Tuning a nanobody against a bacterial response regulator

Target, a bacterial response regulator: MSSNKGVVFVVDDDPGMLRSIGRILRQFGYGSLLFPTASAFENHADFDDVICVLLDINLGDGSGIEVRRRLKLAGNNVPVIYMTGNDSPLIRETALQSGCLAYLVKPFSAKLLIEPIERRSSTQTGYPP

Starting nanobody (VHH): QVQLQESGGGLVQPGGSLRLSCAASGLDVGNVIGSWYRQAPGKERELVATTSARSGTSQYADSVKGRFTISRDNAKNTVSLQMNSLKPEDTAVYYCNLGDFLENAILFYWGQGTQVTVSS

Computed backbone of the complex, before any changes:
């Protein structure tokens, strides 16, 4: 399978979710790296050709919002799409502080996942740093 | 296809005013979270103002309260930021950000940015 559209990183502690999202991404021509924990993701150094990070807010070893904050502090401005199984106004507002490409409430359709990814991958002008 | 067109930036003296505008096509500003972010050179992007169509409320960063006002105009399909009593520290690129409420998602759209420079 060709992945010439770029790579999406996926961070979620649910193995079924990781596999399902990986399959959807592959179906639409994207590569992926799948991370079951915040620490596995944060230890990864290579962000070449990464379109965005799909980041679960509730991870077994931490919060996706705090993971994003640590990325920014380290100078990594990769765009983020958040996922959550537990939407609330407070979680939404906290996620908005740093901005994101999308905020997805599980369960969400493949269309809702792919649209922000395709929008990002098809433009040369970027998500603000 | 959603498109955002920002306007209203420019050069202004301290104490002056500017009005930023974000015109949208392909989505309805009557159903969005509308926000303005700004980023000065060498600094992190910060949320300046936000307004939600669902809650009807607006929130502001402490550094701009009382000076900036976010508003929406459903007839023109725009979200605007009125900036009064501008200070040199308000100098930044300002980005419009519209979050479109969908059934199980909010999809965010970003403008290209407009420069605001406050200098004597």

The site centers on a target strand, Ala102 to Val105, and the loops at either end. One neighboring helix presents Arg92 and Leu96, and another presents Leu112, Glu115, Pro116 and Arg119. The binder's CDR3 runs along the strand, pairing backbone with backbone, while its framework lies near target Gly99 and the C-terminal tail. All structures and outcomes here come from modelling, with no experimental test behind them.

Round 1. L102I/Y109F makes predicted binding stronger than in the starting design and becomes the running best. Binder Leu102 only grazes target Leu112, whereas Ile102 rests against it, joined by binder Glu103. Phe109 stays against target Arg119 but lacks the hydroxyl that bonded to Glu115, and binder Ile33 leaves target Leu96. Better hydrophobic contact may explain the gain, though this round alone cannot separate the mutations.

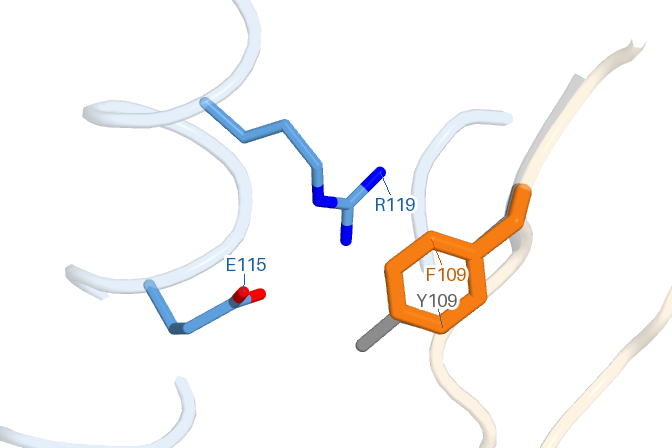
Y109F beside target Glu115 and Arg119, with the old side chain gray, the new one orange and target residues blue. Only one of the repeated predictions is pictured each time, with dashes for its possible hydrogen bonds; a bond that most other predictions lack is treated as absent in the text.

Round 2. F109Y leaves predicted affinity about the same, so the running best stands. Either ring lies against target Arg119, and the bond to Glu115 does not return. The hydroxyl seems to matter little, which points to L102I as the useful part of round 1.

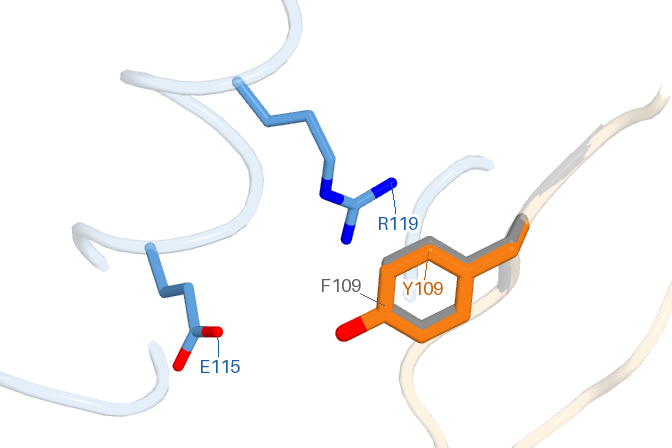
F109Y with target Glu115 and Arg119.

Round 3. S58A/I102L/F109Y underperforms in silico. Binder position 58 has no steady target contact, and F109Y alone is neutral, so suspicion falls on I102L. Leucine again only brushes target Leu112, and binder Glu103 loses that contact too. Isoleucine's branching apparently fits better.

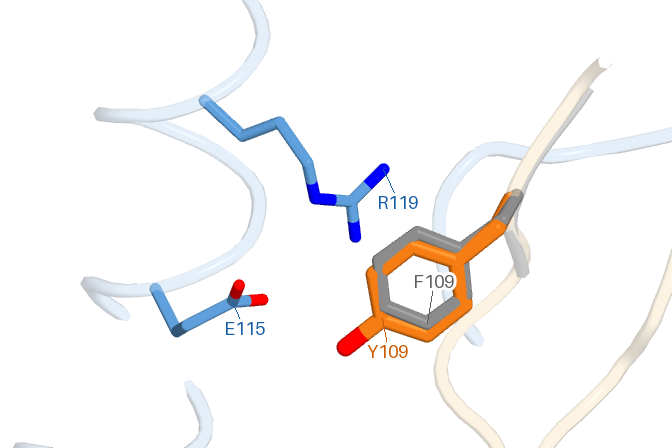
F109Y near target Glu115 and Arg119.

Round 4. With F108L, predicted affinity falls. Binder Phe108 sits among target Leu96, Cys100, Leu101 and Ala102. Leucine reaches the same residues and keeps the backbone hydrogen bonds, but probably fills this hydrophobic pocket less fully. Framework contacts with target Gly99 and Ser98 also disappear.

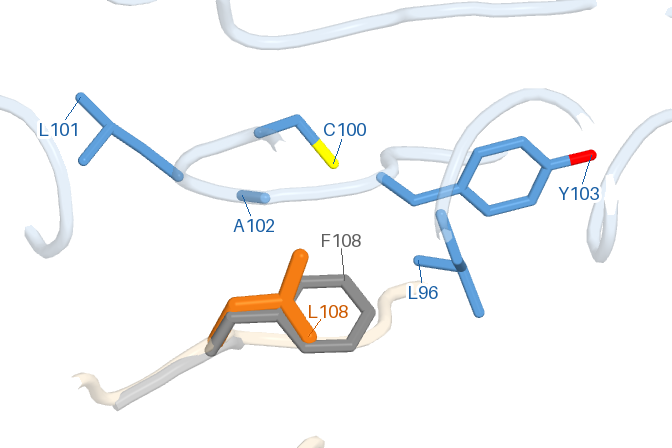
F108L among target Leu96, Cys100, Leu101 and Ala102.

Round 5. I102F/N104I/L107V is predicted to bind far more weakly. In the running best, these positions meet target Leu112, Val105 and Pro116 respectively, and binder Asn104 also hydrogen-bonds to the backbone of target Pro107. An isoleucine side chain cannot make that bond, but the mutant has no reliably modelled placement, so the cause stays open.

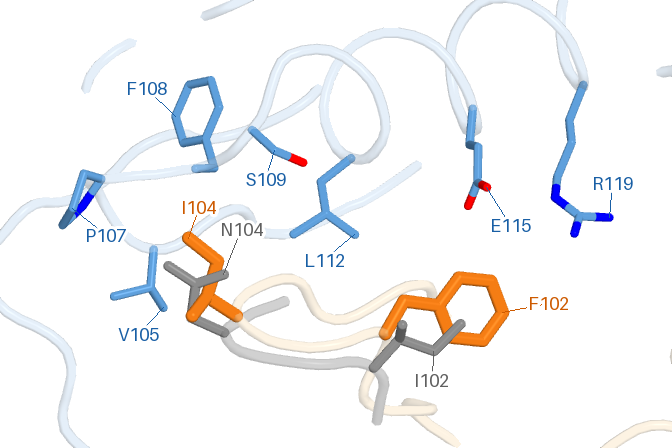
N104I and I102F with target Val105, Pro107 and Leu112.

Round 6. E103D/N104I/F108I is predicted to destabilize the complex greatly. It shortens a side chain touching target Leu112, removes the amide at binder position 104 and takes the ring out of the pocket. Again the binding geometry is too uncertain to show new contacts.

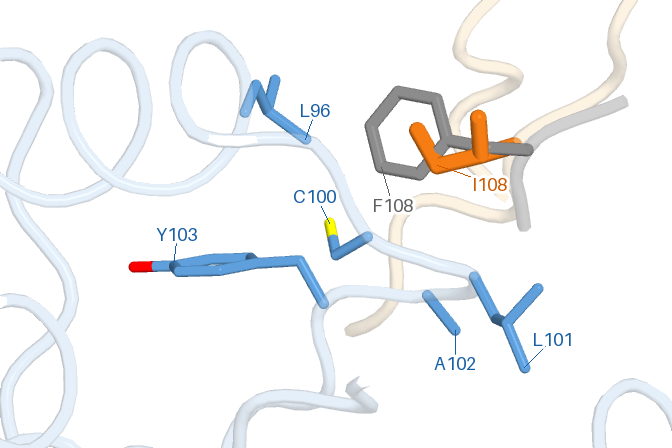
F108I beside target Leu96 and Cys100 through Tyr103.

Round 7. R54G/D100L/F109Y raises predicted affinity, and all three mutations carry forward. Binder Tyr109 keeps target Arg119 and this time bonds to Glu115, although the same mutation alone is neutral in round 2. Binder positions 54 (CDR2) and 100 (CDR3) make no lasting target contact before or after, so the contacts do not fully explain the gain.

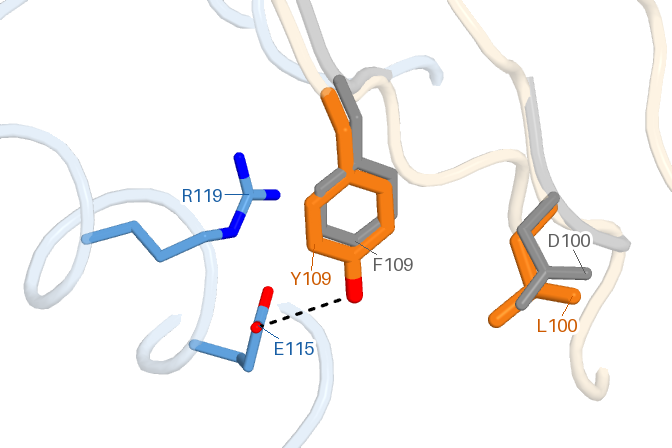
F109Y and D100L with target Glu115 and Arg119.

Round 8. After F108L/Y109N, predicted binding is much weaker. Binder Leu108 loses target Ala102 and the backbone's bond to Arg119, while Asn109 trades ring packing and the Glu115 bond for a hydrogen bond to Arg119. The drop exceeds that of F108L alone in the earlier background, suggesting that the ring at 109 also contributes.

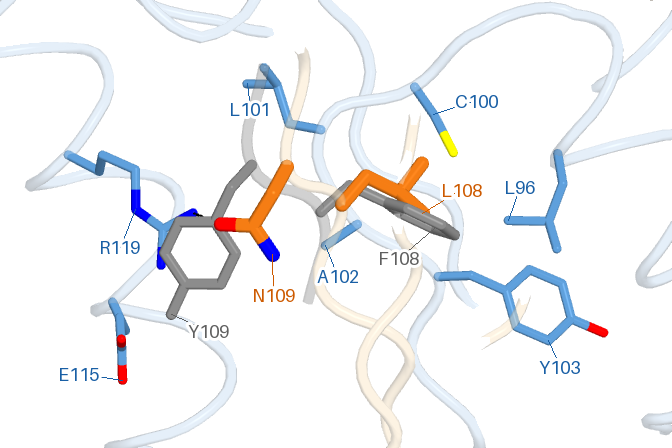
F108L/Y109N with target Leu96, Ala102, Glu115 and Arg119.

Round 9. E103L/I106G lowers predicted affinity. Binder Gly106 still pairs with the backbone of target Tyr103 but has no side chain to lay against it or Arg92. Binder Leu103, though more hydrophobic than glutamate, fails to hold target Leu112, and binder Ile102 lets go too. New contacts with target Arg92 and Ala95 elsewhere in the loop apparently do not compensate.

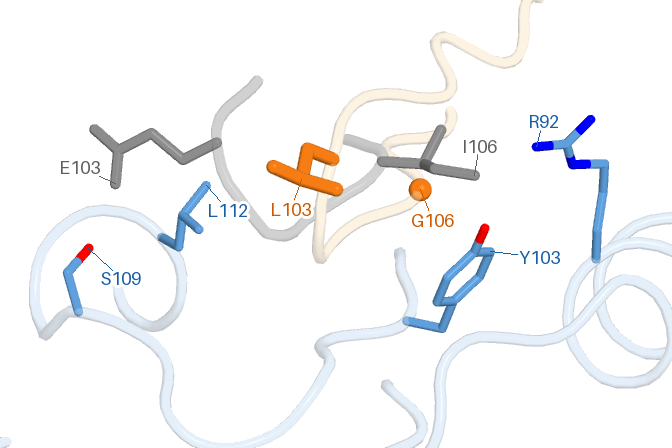
I106G and E103L with target Arg92, Tyr103 and Leu112.

Round 10. F101P is predicted to bind more tightly and becomes the running best. Binder Phe101 only skims target Arg92, and proline makes no steady target contact, while framework Tyr95 gains target Pro129. Proline may stiffen CDR3 in its bound shape, though the contacts cannot establish that.

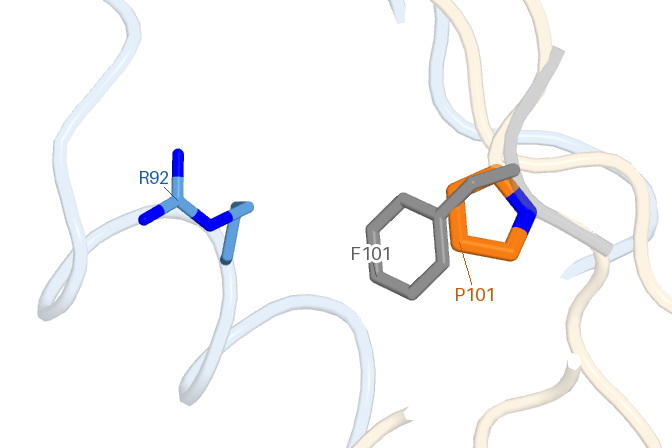
F101P near target Arg92.

Round 11. N104K/F108I sends predicted affinity sharply down. Binder Lys104 keeps its backbone pairing with target Val105 but loses asparagine's additional bonds to the Val105 and Pro107 backbones, plus contact with target Phe108. Binder Ile108 no longer reaches target Ala102. Either mutation could be responsible.

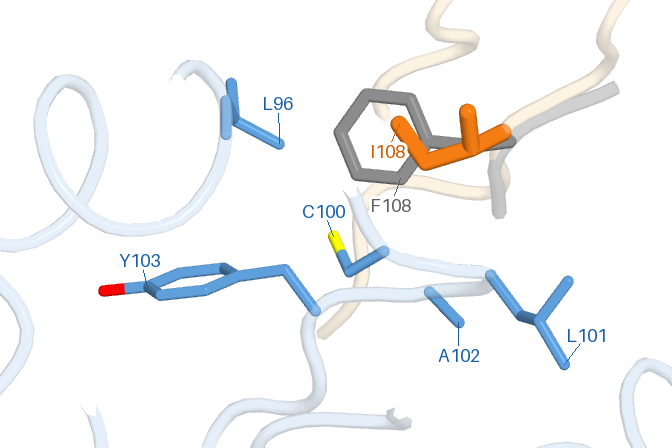
F108I with target Leu96, Cys100, Leu101 and Ala102.

Round 12. E103P/N104R/A105G underperforms by a wide margin in silico. Binder Arg104 bonds to the target backbone from Val105 to Pro107, but Pro103 leaves target Leu112, and Gly105 gives up alanine's contacts with target Leu104 and Leu112. Hydrogen bonding seemingly cannot make up for the lost packing or an altered loop shape.

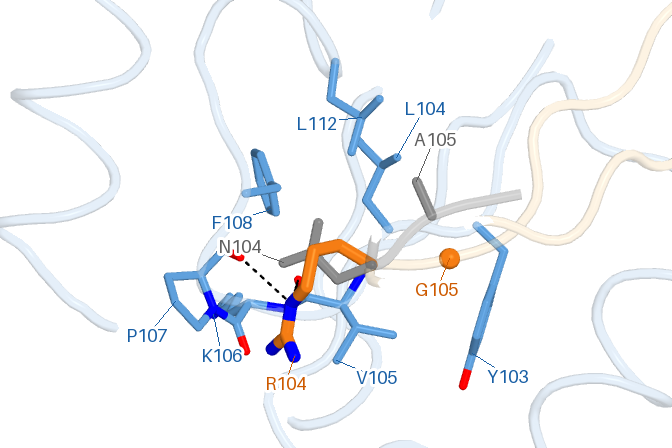
N104R and A105G along target Tyr103 through Phe108, with Leu112.

Round 13. G34A/E103P/N104G weakens predicted binding. Binder position 34, in CDR1, stays off the target. Pro103 scarcely reaches target Leu112, and Gly104 retains only the backbone pairing with target Val105. Binder Leu107 also slips off target Pro116, so several losses may contribute.

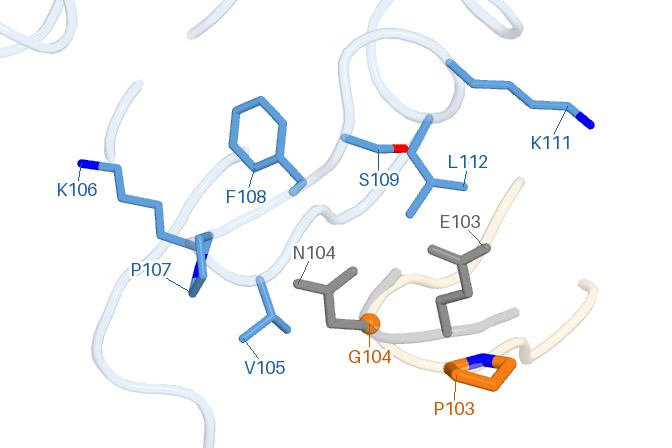
N104G and E103P with target Val105, Pro107 and Leu112.

Round 14. L107Y is predicted to destabilize the complex. Tyrosine keeps leucine's contact with target Pro116, adds Leu112 and Glu115, and bonds to the Leu112 backbone. However, binder Ile102 loses Leu112. The larger ring may displace a contact worth more than those it adds.

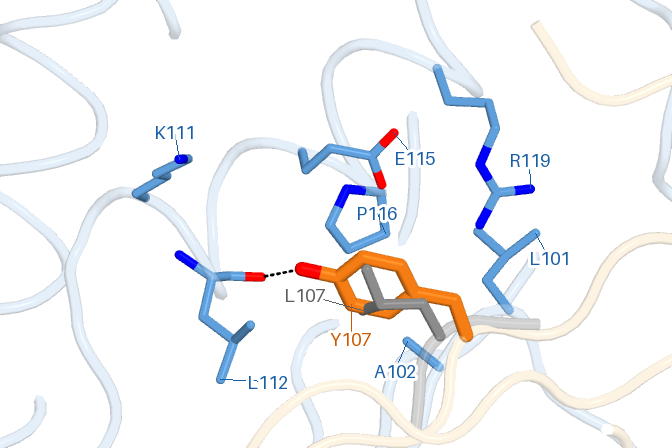
L107Y beside target Leu112, Glu115 and Pro116.

Round 15. F108I alone makes predicted binding far weaker. The backbone bonds survive, but contact with target Ala102 goes, and framework Tyr37 and Trp110 both leave target Gly99. A short, branched side chain seems to fill the pocket poorly and unsettle the framework. This could account for much of rounds 6 and 11.

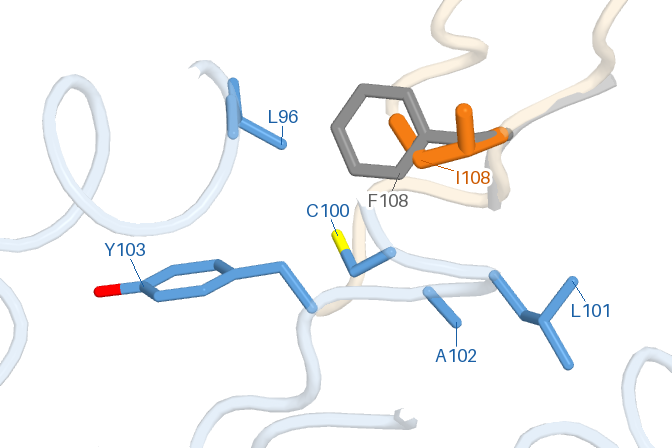
F108I among target Leu96 and Cys100 through Tyr103.

Round 16. With S58A/N104G, predicted affinity falls steeply. Binder position 58 remains out of contact, making Gly104 the likelier cause: it lacks the amide that engages the target's Val105 and Pro107 backbones, and it adds flexibility. Binder Glu103 also loses target Leu112. The contacts do not clearly show why round 13, also carrying N104G, suffers less.

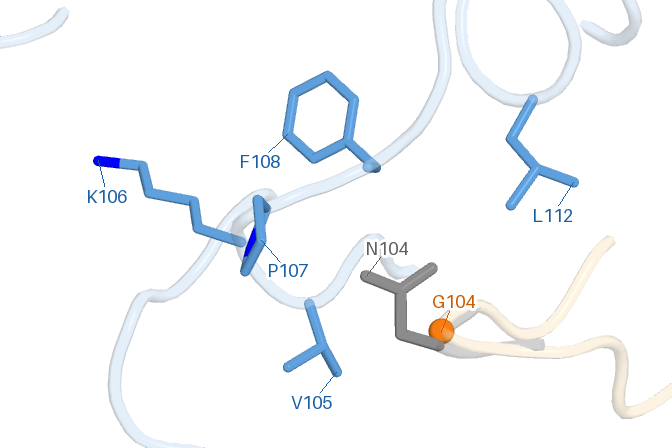
N104G with target Val105 through Phe108 and Leu112.

Round 17. F108Y/Y109K is predicted to bind much more weakly. Binder Tyr108 touches the same pocket residues but loses the bond to target Arg119, and Lys109 leaves Arg119 for target Thr125. Framework Tyr37 detaches from target Leu96 and Gly99. A hydroxyl in a nonpolar pocket and repulsion between lysine and arginine are both plausible costs.

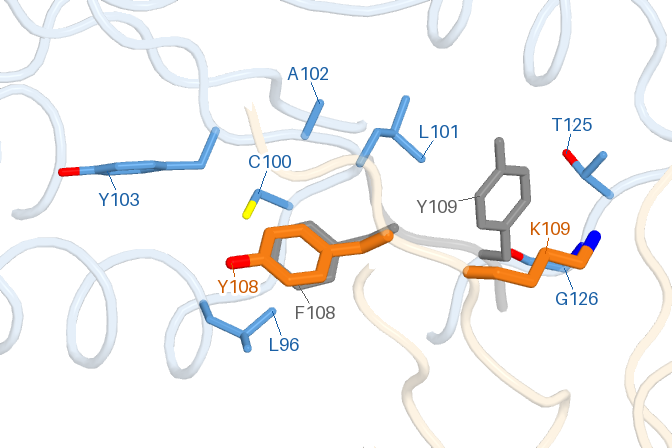
F108Y/Y109K with target Leu96, Leu101, Ala102 and Thr125.

The best design overall comes from round 10. It carries R54G/D100L/F101P/L102I, with Tyr109 restored, and its predicted binding is far stronger than that of the start.

Final sequence: QVQLQESGGGLVQPGGSLRLSCAASGLDVGNVIGSWYRQAPGKERELVATTSAGSGTSQYADSVKGRFTISRDNAKNTVSLQMNSLKPEDTAVYYCNLGLPIENAILFYWGQGTQVTVSS

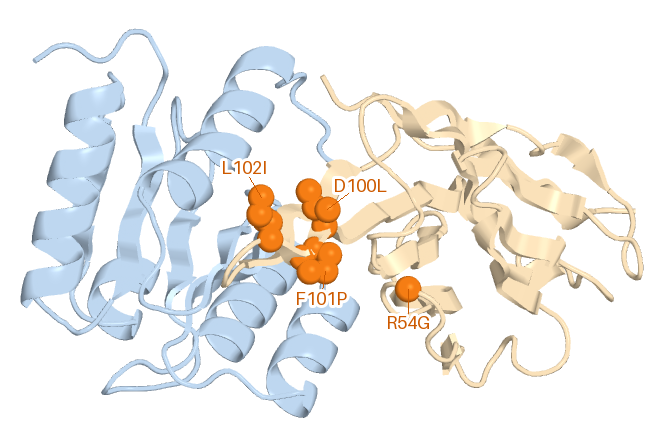
The final complex, with the target pale blue, the binder pale orange and side chains that differ from the start as orange spheres.

The predictions favor a CDR3 that pairs its backbone with target Leu101, Tyr103 and Val105, supported by framework Tyr37 and Trp110 around target Gly99. The clearest side-chain preference is phenylalanine at binder position 108, in the pocket between target Leu96 and Ala102. Binder Asn104 also looks important as a compact partner for the target backbone, although it is never mutated alone. On the helix, the favored pairings are binder Ile102, Glu103 and Ala105 with target Leu112, binder Leu107 with target Pro116, and either phenylalanine or tyrosine at 109 with target Arg119. Proline is favored at binder position 101 even without a steady contact. The models argue against aliphatic replacements at 108 and tyrosine at 107 and, less certainly because the mutations come in combinations, against glycine at 104 to 106 or asparagine or lysine at 109.